# Designing a minibinder for ribosomal protein L30P

The binder covered a mostly helical surface of ribosomal protein L30P (RP-L30, rpmD) from Nitrososphaerota, where hydrophobic side chains lay among serines, threonines and a histidine. Every gain, loss or lack of effect described here, like every structure, was calculated rather than measured.

Target sequence, possibly one domain of the protein: MMSAFIVVNLRGTINQNSSVKTTLAHLHLESRFRATIIPDTPISKGMLQTVKNHVAWTNADSSIIESLITTRGEKSNSIKYDANLAKEDGYTNITDLAKALSEAKINLSSISNLKPSFRLSPPKGGFRKSTRRMYAQGGTLGYNPDLPKLISNMI

Starting binder, 68 residues: QFSRRRKENLRENLRYVRRKLERSGRRDSRSLLRRVERLYDRAIRTESESDLEELYSIMFRVDQRVTQ

Here is the predicted structure of the unmutated complex.
């Protein structure tokens, strides 16, 4: 069974070279506080290594994915994703869609009525850890198992 | 210039993509794999970040489109 990563851009465009810029564009993470979901594969890991100084990521379960879709999912600007759109996309409800995404049975980019990224708010209360340092060094960037808690303050 | 570790990762990435395309049964698998392999060879030869980015872009697209 495969799993998924949830990925958040925490730094925007600061100090990005052309490879980082292009890679963020392919991930639909061109702006600060954008989030996406990608499968946990060797190719995704390589993409994340290119952008590791701009994003945070972790393995995501269906509950955080469901919360993300429910609060921030959009079909287009000003059209919120809902259960009816999930049915049009072939899922009984958002819960079942989130489960399929968490197991990498479907890719976010393949869902016709759902934009392939989510616009998040800055975290309530601000950041407690640096957005310039890796998680392993006391910051927020890179693989970050505390990312779901941070995301819960941004939705 | 690519490090030894990066070159090893690229070989494993190519093996993963090849395996995925071969298992997919897609009619365009052979042509897609040929494109990936050409970009891999170019990236290894030039060791440039732009060729590396182009290679990852096509591998990511294949990885996204072939979900098995």
């Amino acid at each position: 069974m495969m799993s998924a990563f949830i990925v958040v851009n925490l730094r925007g465009t600061i100090n990005q070279n052309s490879s980082v810029k292009t890679t963020l564009a392919h991930l639909h993470l061109e702006s600060r506080f954008r989030a996406t979901i990608i499968p946990d594969t060797p190719i995704s890991k390589g993409m994340l290594q290119t952008v590791k100084n701009h994003v945070a990521w972790t393995n995501a379960d269906s509950s955080i994915i469901e919360s993300l879709i429910t609060t921030r999912g959009e079909k287009s600007n000003s059209i919120k994703y809902d259960a009816n759109l999930a049915k049009e996309d072939g899922y009984t409800n958002i819960t079942d869609l989130a489960k399929a995404l968490s197991e990498a049975k479907i890719n976010l980019s393949s869902i016709s009525n759902l934009k392939p990224s989510f616009r998040l708010s800055p975290p309530k209360g601000g950041f407690r850890k640096s957005t310039r340092r890796m998680y392993a060094q006391g910051g927020t960037l890179g693989y970050n198992p505390d990312l779901p808690k941070l995301i819960s303050n941004m939705i | 210039q690519f490090s030894r570790r990066r070159k090893e990762n690229l070989r494993e990435n190519l093996r993963y993509v090849r395996r995925k395309l071969e298992r997919s049964g897609r009619r365009d698998s052979r042509s897609l794999l040929r494109r990936v392999e050409r970009l891999y060879d170019r990236a290894i030869r030039t060791e440039s970040e732009s060729d590396l980015e182009e290679l990852y872009s096509i591998m990511f697209r294949v990885d996204q489109r072939v979900t098995q």

The binder's third helix ran along the target, and its first helix met the patch around target Ile43. Each candidate was built from, and compared with, the best design so far.

## The face of the third helix

The first candidate carried Glu53Gln/Ser57Glu. Binder Glu53 had rested on target Thr22, and Ser57 had hydrogen-bonded to target His26. The pair was predicted to destabilize the complex severely. No reliable binding arrangement emerged, and either swap could have been responsible.

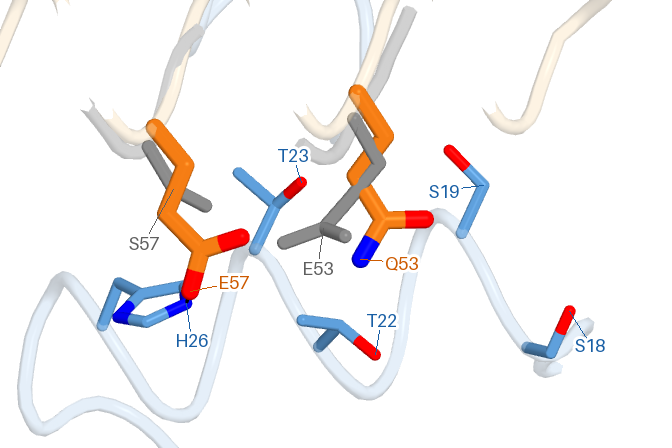
Glu53Gln/Ser57Glu near target Ser19, Thr22, Thr23 and His26, with old side chains gray, new ones orange and target residues blue. Each close-up shows one of several predicted models, with close polar atoms joined by dashes; the discussion ignores those that don't recur across predictions.

Asn13Gln/Tyr16Leu/Ser57Asn changed that same serine and two binder residues lying against target Ile43, of which Tyr16 also covered Thr41 and Pro42. This candidate was expected to be a much weaker binder. Although Asn57 hydrogen-bonded to target Thr23, Leu16 made no lasting contact and binder Asp63 lost its bond to Thr41. Leucine may have been too short to replace the ring.

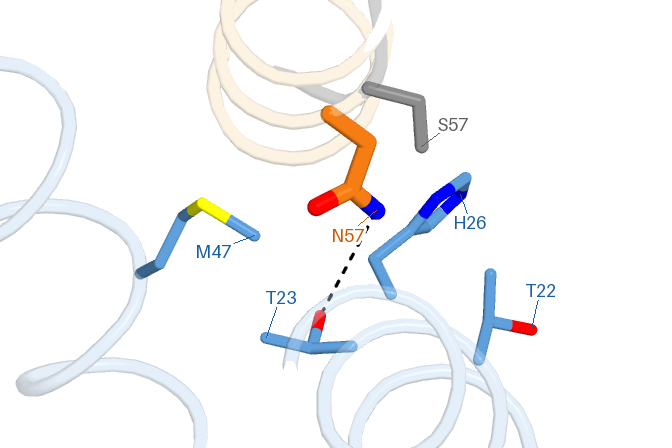
Ser57Asn beside target Thr22, Thr23, His26 and Met47.

Ser50Asp altered a binder position with no stable target contact. Predicted binding was essentially unchanged, and the serine stayed. The aspartate only grazed target Ser18 and Ser19, probably too lightly to matter.

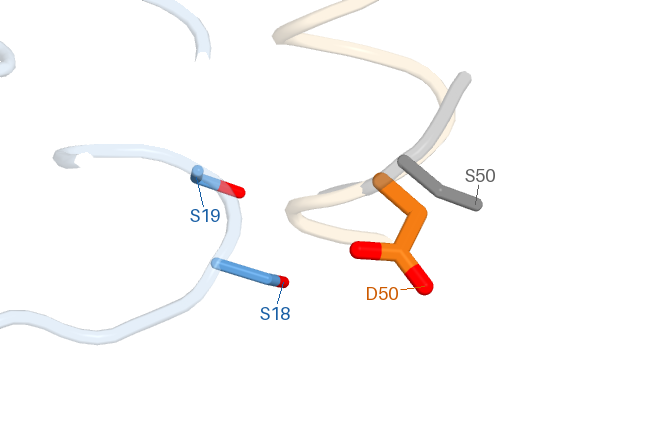
Ser50Asp near target Ser18 and Ser19.

Phe60Met replaced a binder ring nestled against target Leu27, Ile43 and Met47. The swap was predicted to diminish binding sharply, and the binder found no convincing placement. A flexible chain, though hydrophobic, apparently could not substitute for a broad, rigid ring.

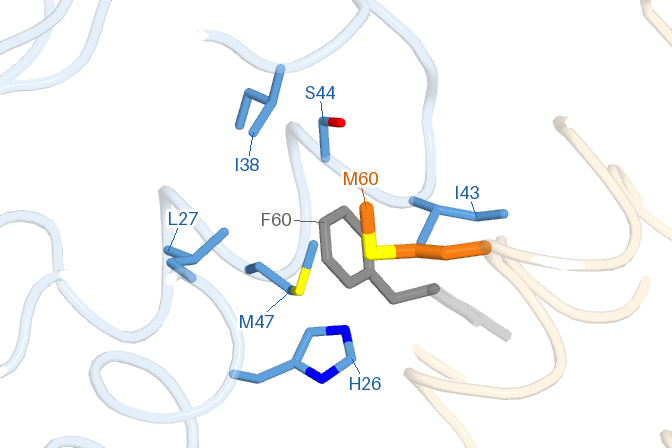
Phe60Met among target His26, Leu27, Ile38, Ile43 and Met47.

In Leu10Ala/Glu53Ala/Asp63Glu, binder Leu10 had no regular target partner, Glu53 lay on target Thr22, and Asp63 hydrogen-bonded to Thr41 while touching Ile43. Together they were predicted to stabilize the complex, and all three were carried forward. Ala53 settled on target Ser19, Glu63 preserved the aspartate's contacts, and binder Arg61 gained a hydrogen bond to His26, though the first helix lost some packing. A smaller residue 53 may have let the third helix seat better, but no swap was tested alone.

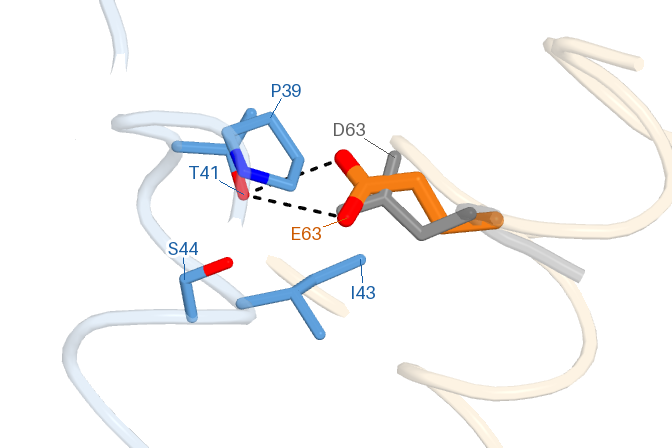
Asp63Glu beside target Pro39, Thr41, Ile43 and Ser44.

Ser50Pro/Gln64Glu changed a serine that brushed target Ser19 and a glutamine that lay on target Asn107 and hydrogen-bonded to Ser109. A weaker binder was expected from this pair. Glu64 kept the Ser109 bond but left Asn107, while Pro50 still only skimmed Ser19. Either the lost packing or proline's constrained backbone could have contributed.

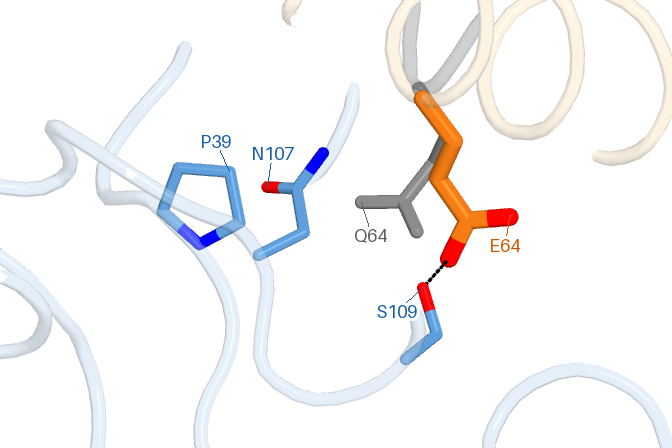
Gln64Glu near target Pro39, Asn107 and Ser109.

## Around target Ser19 and Met47

Ala53Ile/Phe60His enlarged the residue on target Ser19 and replaced the ring that now touched Leu27, Ile38, Ile43 and Met47. The combination was predicted to destabilize the complex greatly. Ile53 added contacts with target Thr22 and Thr50, but His60 retained only Met47. A smaller, polar ring probably suited this hydrophobic site poorly, although the isoleucine may also have contributed.

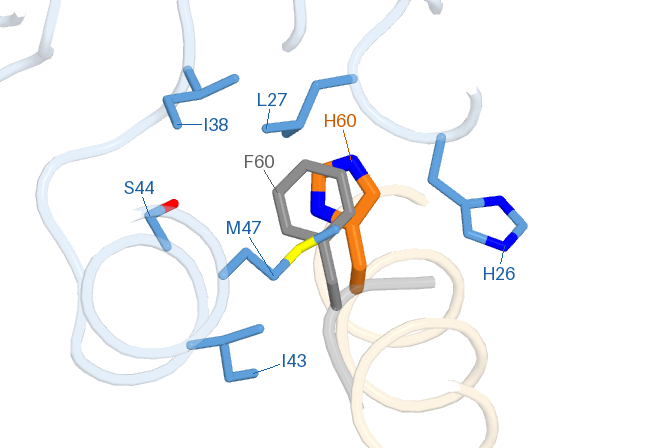
Phe60His among target Leu27, Ile38, Ile43 and Met47.

Ala53Pro changed only the residue on target Ser19. It was predicted to diminish binding. Proline kept that contact and added target Thr50, but it lacks a backbone amide hydrogen and may have strained the helix.

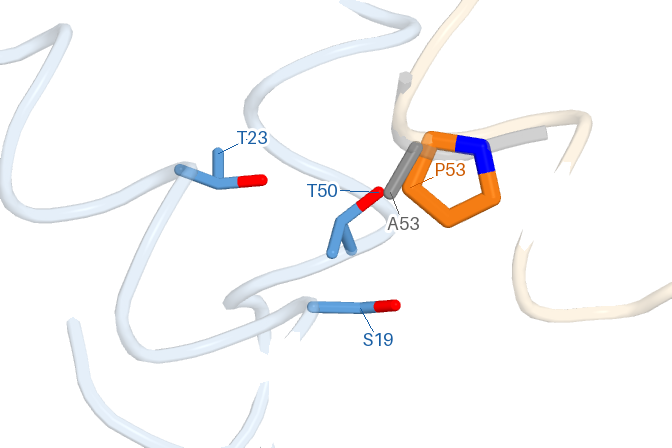
Ala53Pro near target Ser19, Thr23 and Thr50.

Ala53His put a ring in place of the same methyl group against target Ser19. The result was expected to be a far weaker binder. It had no dependable docked position, suggesting too little room there for histidine.

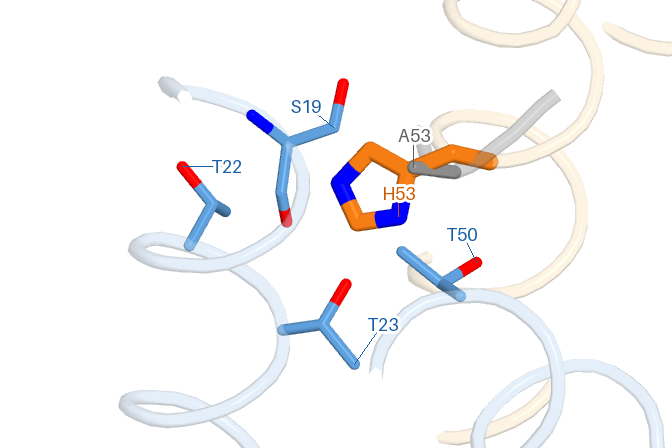
Ala53His near target Ser19, Thr22, Thr23 and Thr50.

Ala53Ser/Phe60Ile/Gln68Tyr altered the Ser19 contact, the ring against target Met47 and its neighbors, and a terminal glutamine hydrogen-bonded to target Ser110. These swaps were predicted to destabilize the complex heavily, and no trustworthy structure resulted. Losing Phe60 was a plausible cause, given the methionine result, but was not isolated.

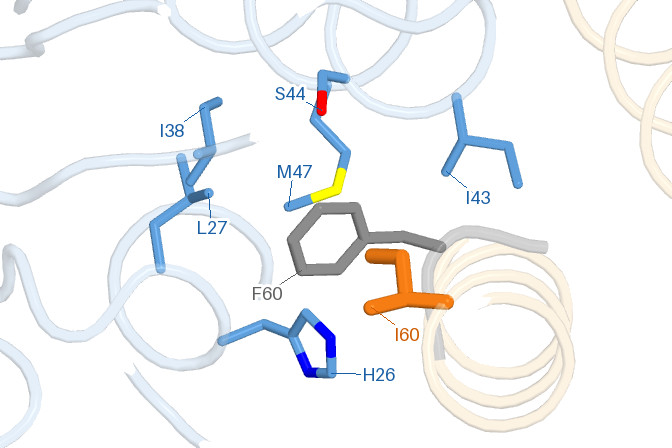
Phe60Ile among target Leu27, Ile38, Ile43 and Met47.

## Around target His26 and Ile43

Ser50Asp/Ser57Leu replaced two binder serines, one lightly touching target Ser19 and the other resting on His26. The pair was predicted to boost binding and joined the best design so far. Asp50 hydrogen-bonded to target Ser18 and the backbone of Ser19, while Leu57 offered His26 a larger nonpolar surface. Binder Arg6 and Asn13 also gained bonds to the target backbone. The earlier neutral result for Asp50 hinted that leucine mattered, but that test had used a different background.

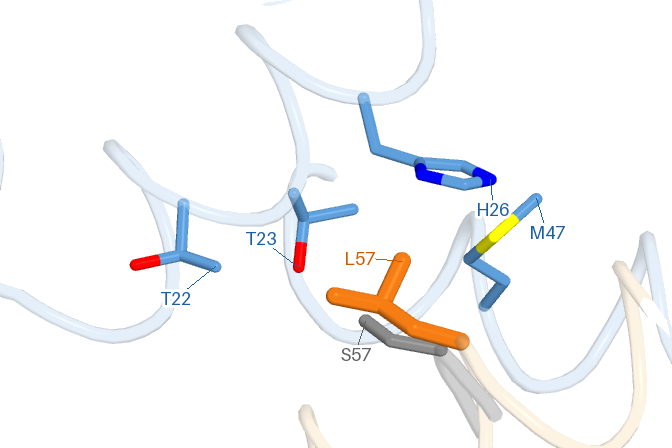
Ser57Leu beside target Thr22, Thr23, His26 and Met47.

Tyr16Phe/Ala53Leu/Leu57Val changed residues lying, respectively, on target Pro42 and Ile43, on Ser19, and on His26. A large drop in binding was predicted. All three still touched the target, with Phe16 trading Pro42 for Thr41, but binder Asp50 lost its hydrogen bonds. Bulk at position 53 may have pushed that end of the helix away, though the other swaps could have shared the blame.

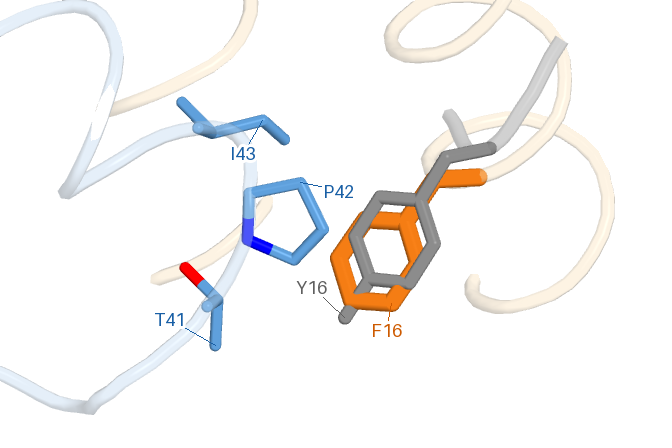
Tyr16Phe beside target Thr41, Pro42 and Ile43.

Phe60Ala removed the ring that spanned target His26, Leu27, Ile38 and Met47. This swap alone was predicted to destabilize the complex substantially. Alanine reached only Met47, presumably leaving a gap in the middle of the interface.

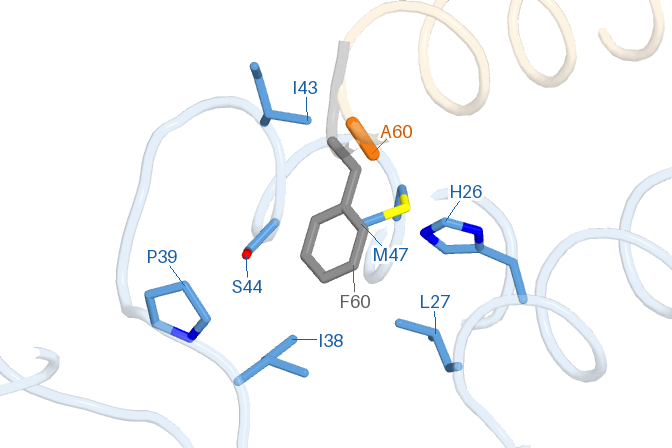
Phe60Ala among target His26, Leu27, Ile38 and Met47.

Val17Leu lengthened a binder side chain already touching target Ile43. The candidate was expected to be a stronger binder and became the best design so far. Leu17 kept the same partner, and binder Arg61 came to rest on target His26. Leucine's longer reach and greater preference for helices may both have helped.

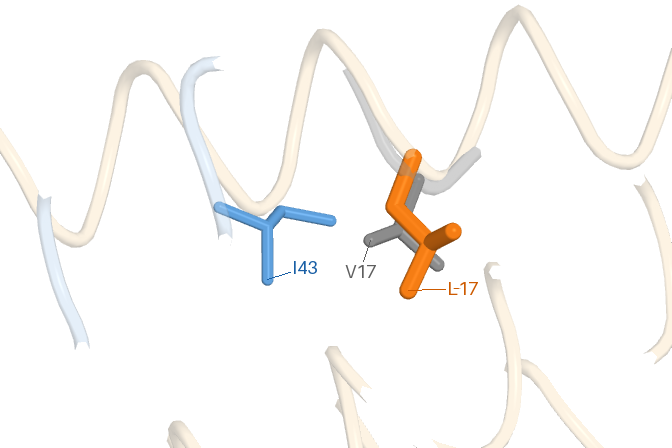
Val17Leu against target Ile43.

## The rim and center of the interface

Arg6Gln replaced a binder residue hydrogen-bonded to target Thr50. Predicted binding held about level, and arginine was retained. Gln6 had no persistent contact, suggesting that this peripheral bond was worth little or was offset by rearranged contacts elsewhere.

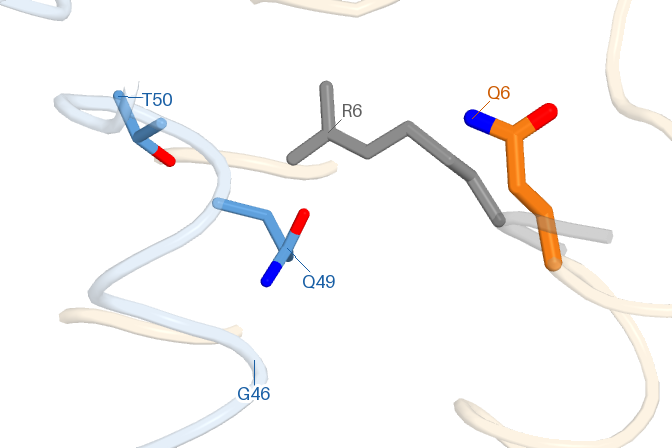
Arg6Gln near target Gly46, Gln49 and Thr50.

In Leu17Glu/Glu49Tyr/Arg61Thr, the original binder residues had lain on target Ile43, at the edge of Ser19, and on His26. The trio was predicted to diminish binding drastically, and no credible complex formed. A charge against Ile43 was a likely liability, though the swaps could not be separated.

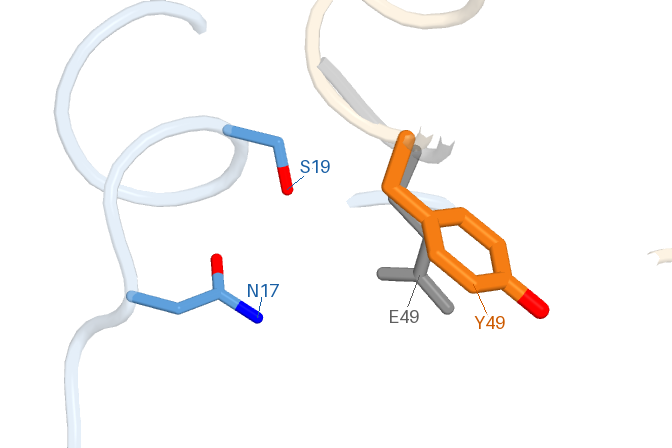
Glu49Tyr, laid onto the earlier design's pose, near target Asn17 and Ser19.

Tyr56Met/Phe60Ala removed two binder rings, the first on target Gly46 and Met47, the second on His26, Ile38 and Met47. A much weaker binder was expected. Met56 kept only Gly46, and Ala60 lost Ile38. Because Phe60Ala had been so costly alone, this revealed little about Tyr56.

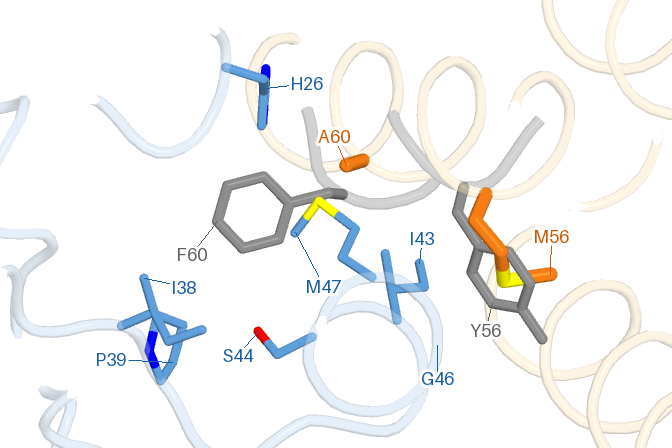
Tyr56Met/Phe60Ala near target His26, Ile38, Gly46 and Met47.

Glu49Gln/Glu63Ile changed one glutamate that grazed target Ser19 and another that hydrogen-bonded to Thr41 and touched Ile43. The pair was predicted to destabilize the complex. Gln49 drifted out of contact, and Ile63 kept only Ile43. Isoleucine's side chain cannot accept a hydrogen bond, so losing Thr41 was a likely contributor.

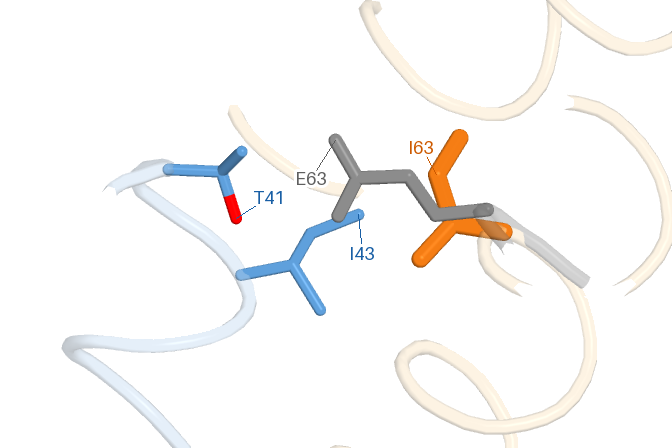
Glu63Ile beside target Thr41 and Ile43.

Leu39Ala trimmed a residue in the binder's second helix that had no steady contact with the target. No appreciable change in binding was predicted, and leucine stayed. Alanine likewise lay outside the interface, which probably explained the indifference despite some shifted hydrogen bonds elsewhere.

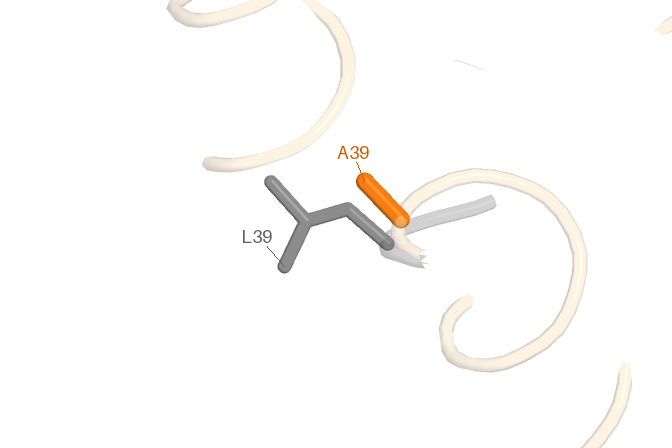
Leu39Ala, with no target residue close enough to be drawn.

## What the target favors

The best design overall carried Leu10Ala/Val17Leu/Ser50Asp/Glu53Ala/Ser57Leu/Asp63Glu. Its interface was modelled with confidence, and it was expected to be a far stronger binder than the starting design.

Final binder: QFSRRRKENARENLRYLRRKLERSGRRDSRSLLRRVERLYDRAIRTESEDDLAELYLIMFRVEQRVTQ

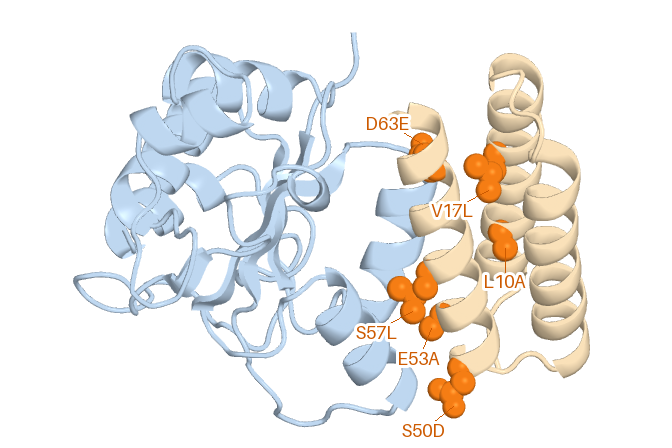
The final complex, with the target pale blue, the binder pale orange and side chains that differ from the start as orange spheres.

The predictions favored a hydrophobic center built on binder Phe60, against target His26, Ile38 and Met47, with Tyr56 alongside. Target Ile43 was best covered by Leu17, together with Tyr16, Met59 and Asn13, which also hydrogen-bonded to the target backbone. A small alanine suited binder position 53, against target Ser19.

Around this center, the favored design placed Leu57 on target His26, Asp50 by Ser18 and Ser19, hydrogen-bonding Glu63 at Thr41, and Gln64 on Asn107, although the support for these came from combined swaps. Binder positions 6 and 39 tolerated the swaps tried.

The predictions argued most clearly against replacing Phe60 or putting histidine or proline at position 53. More tentatively, they discouraged other bulky residues at 53, a charge at 17, and a nonpolar side chain at 63.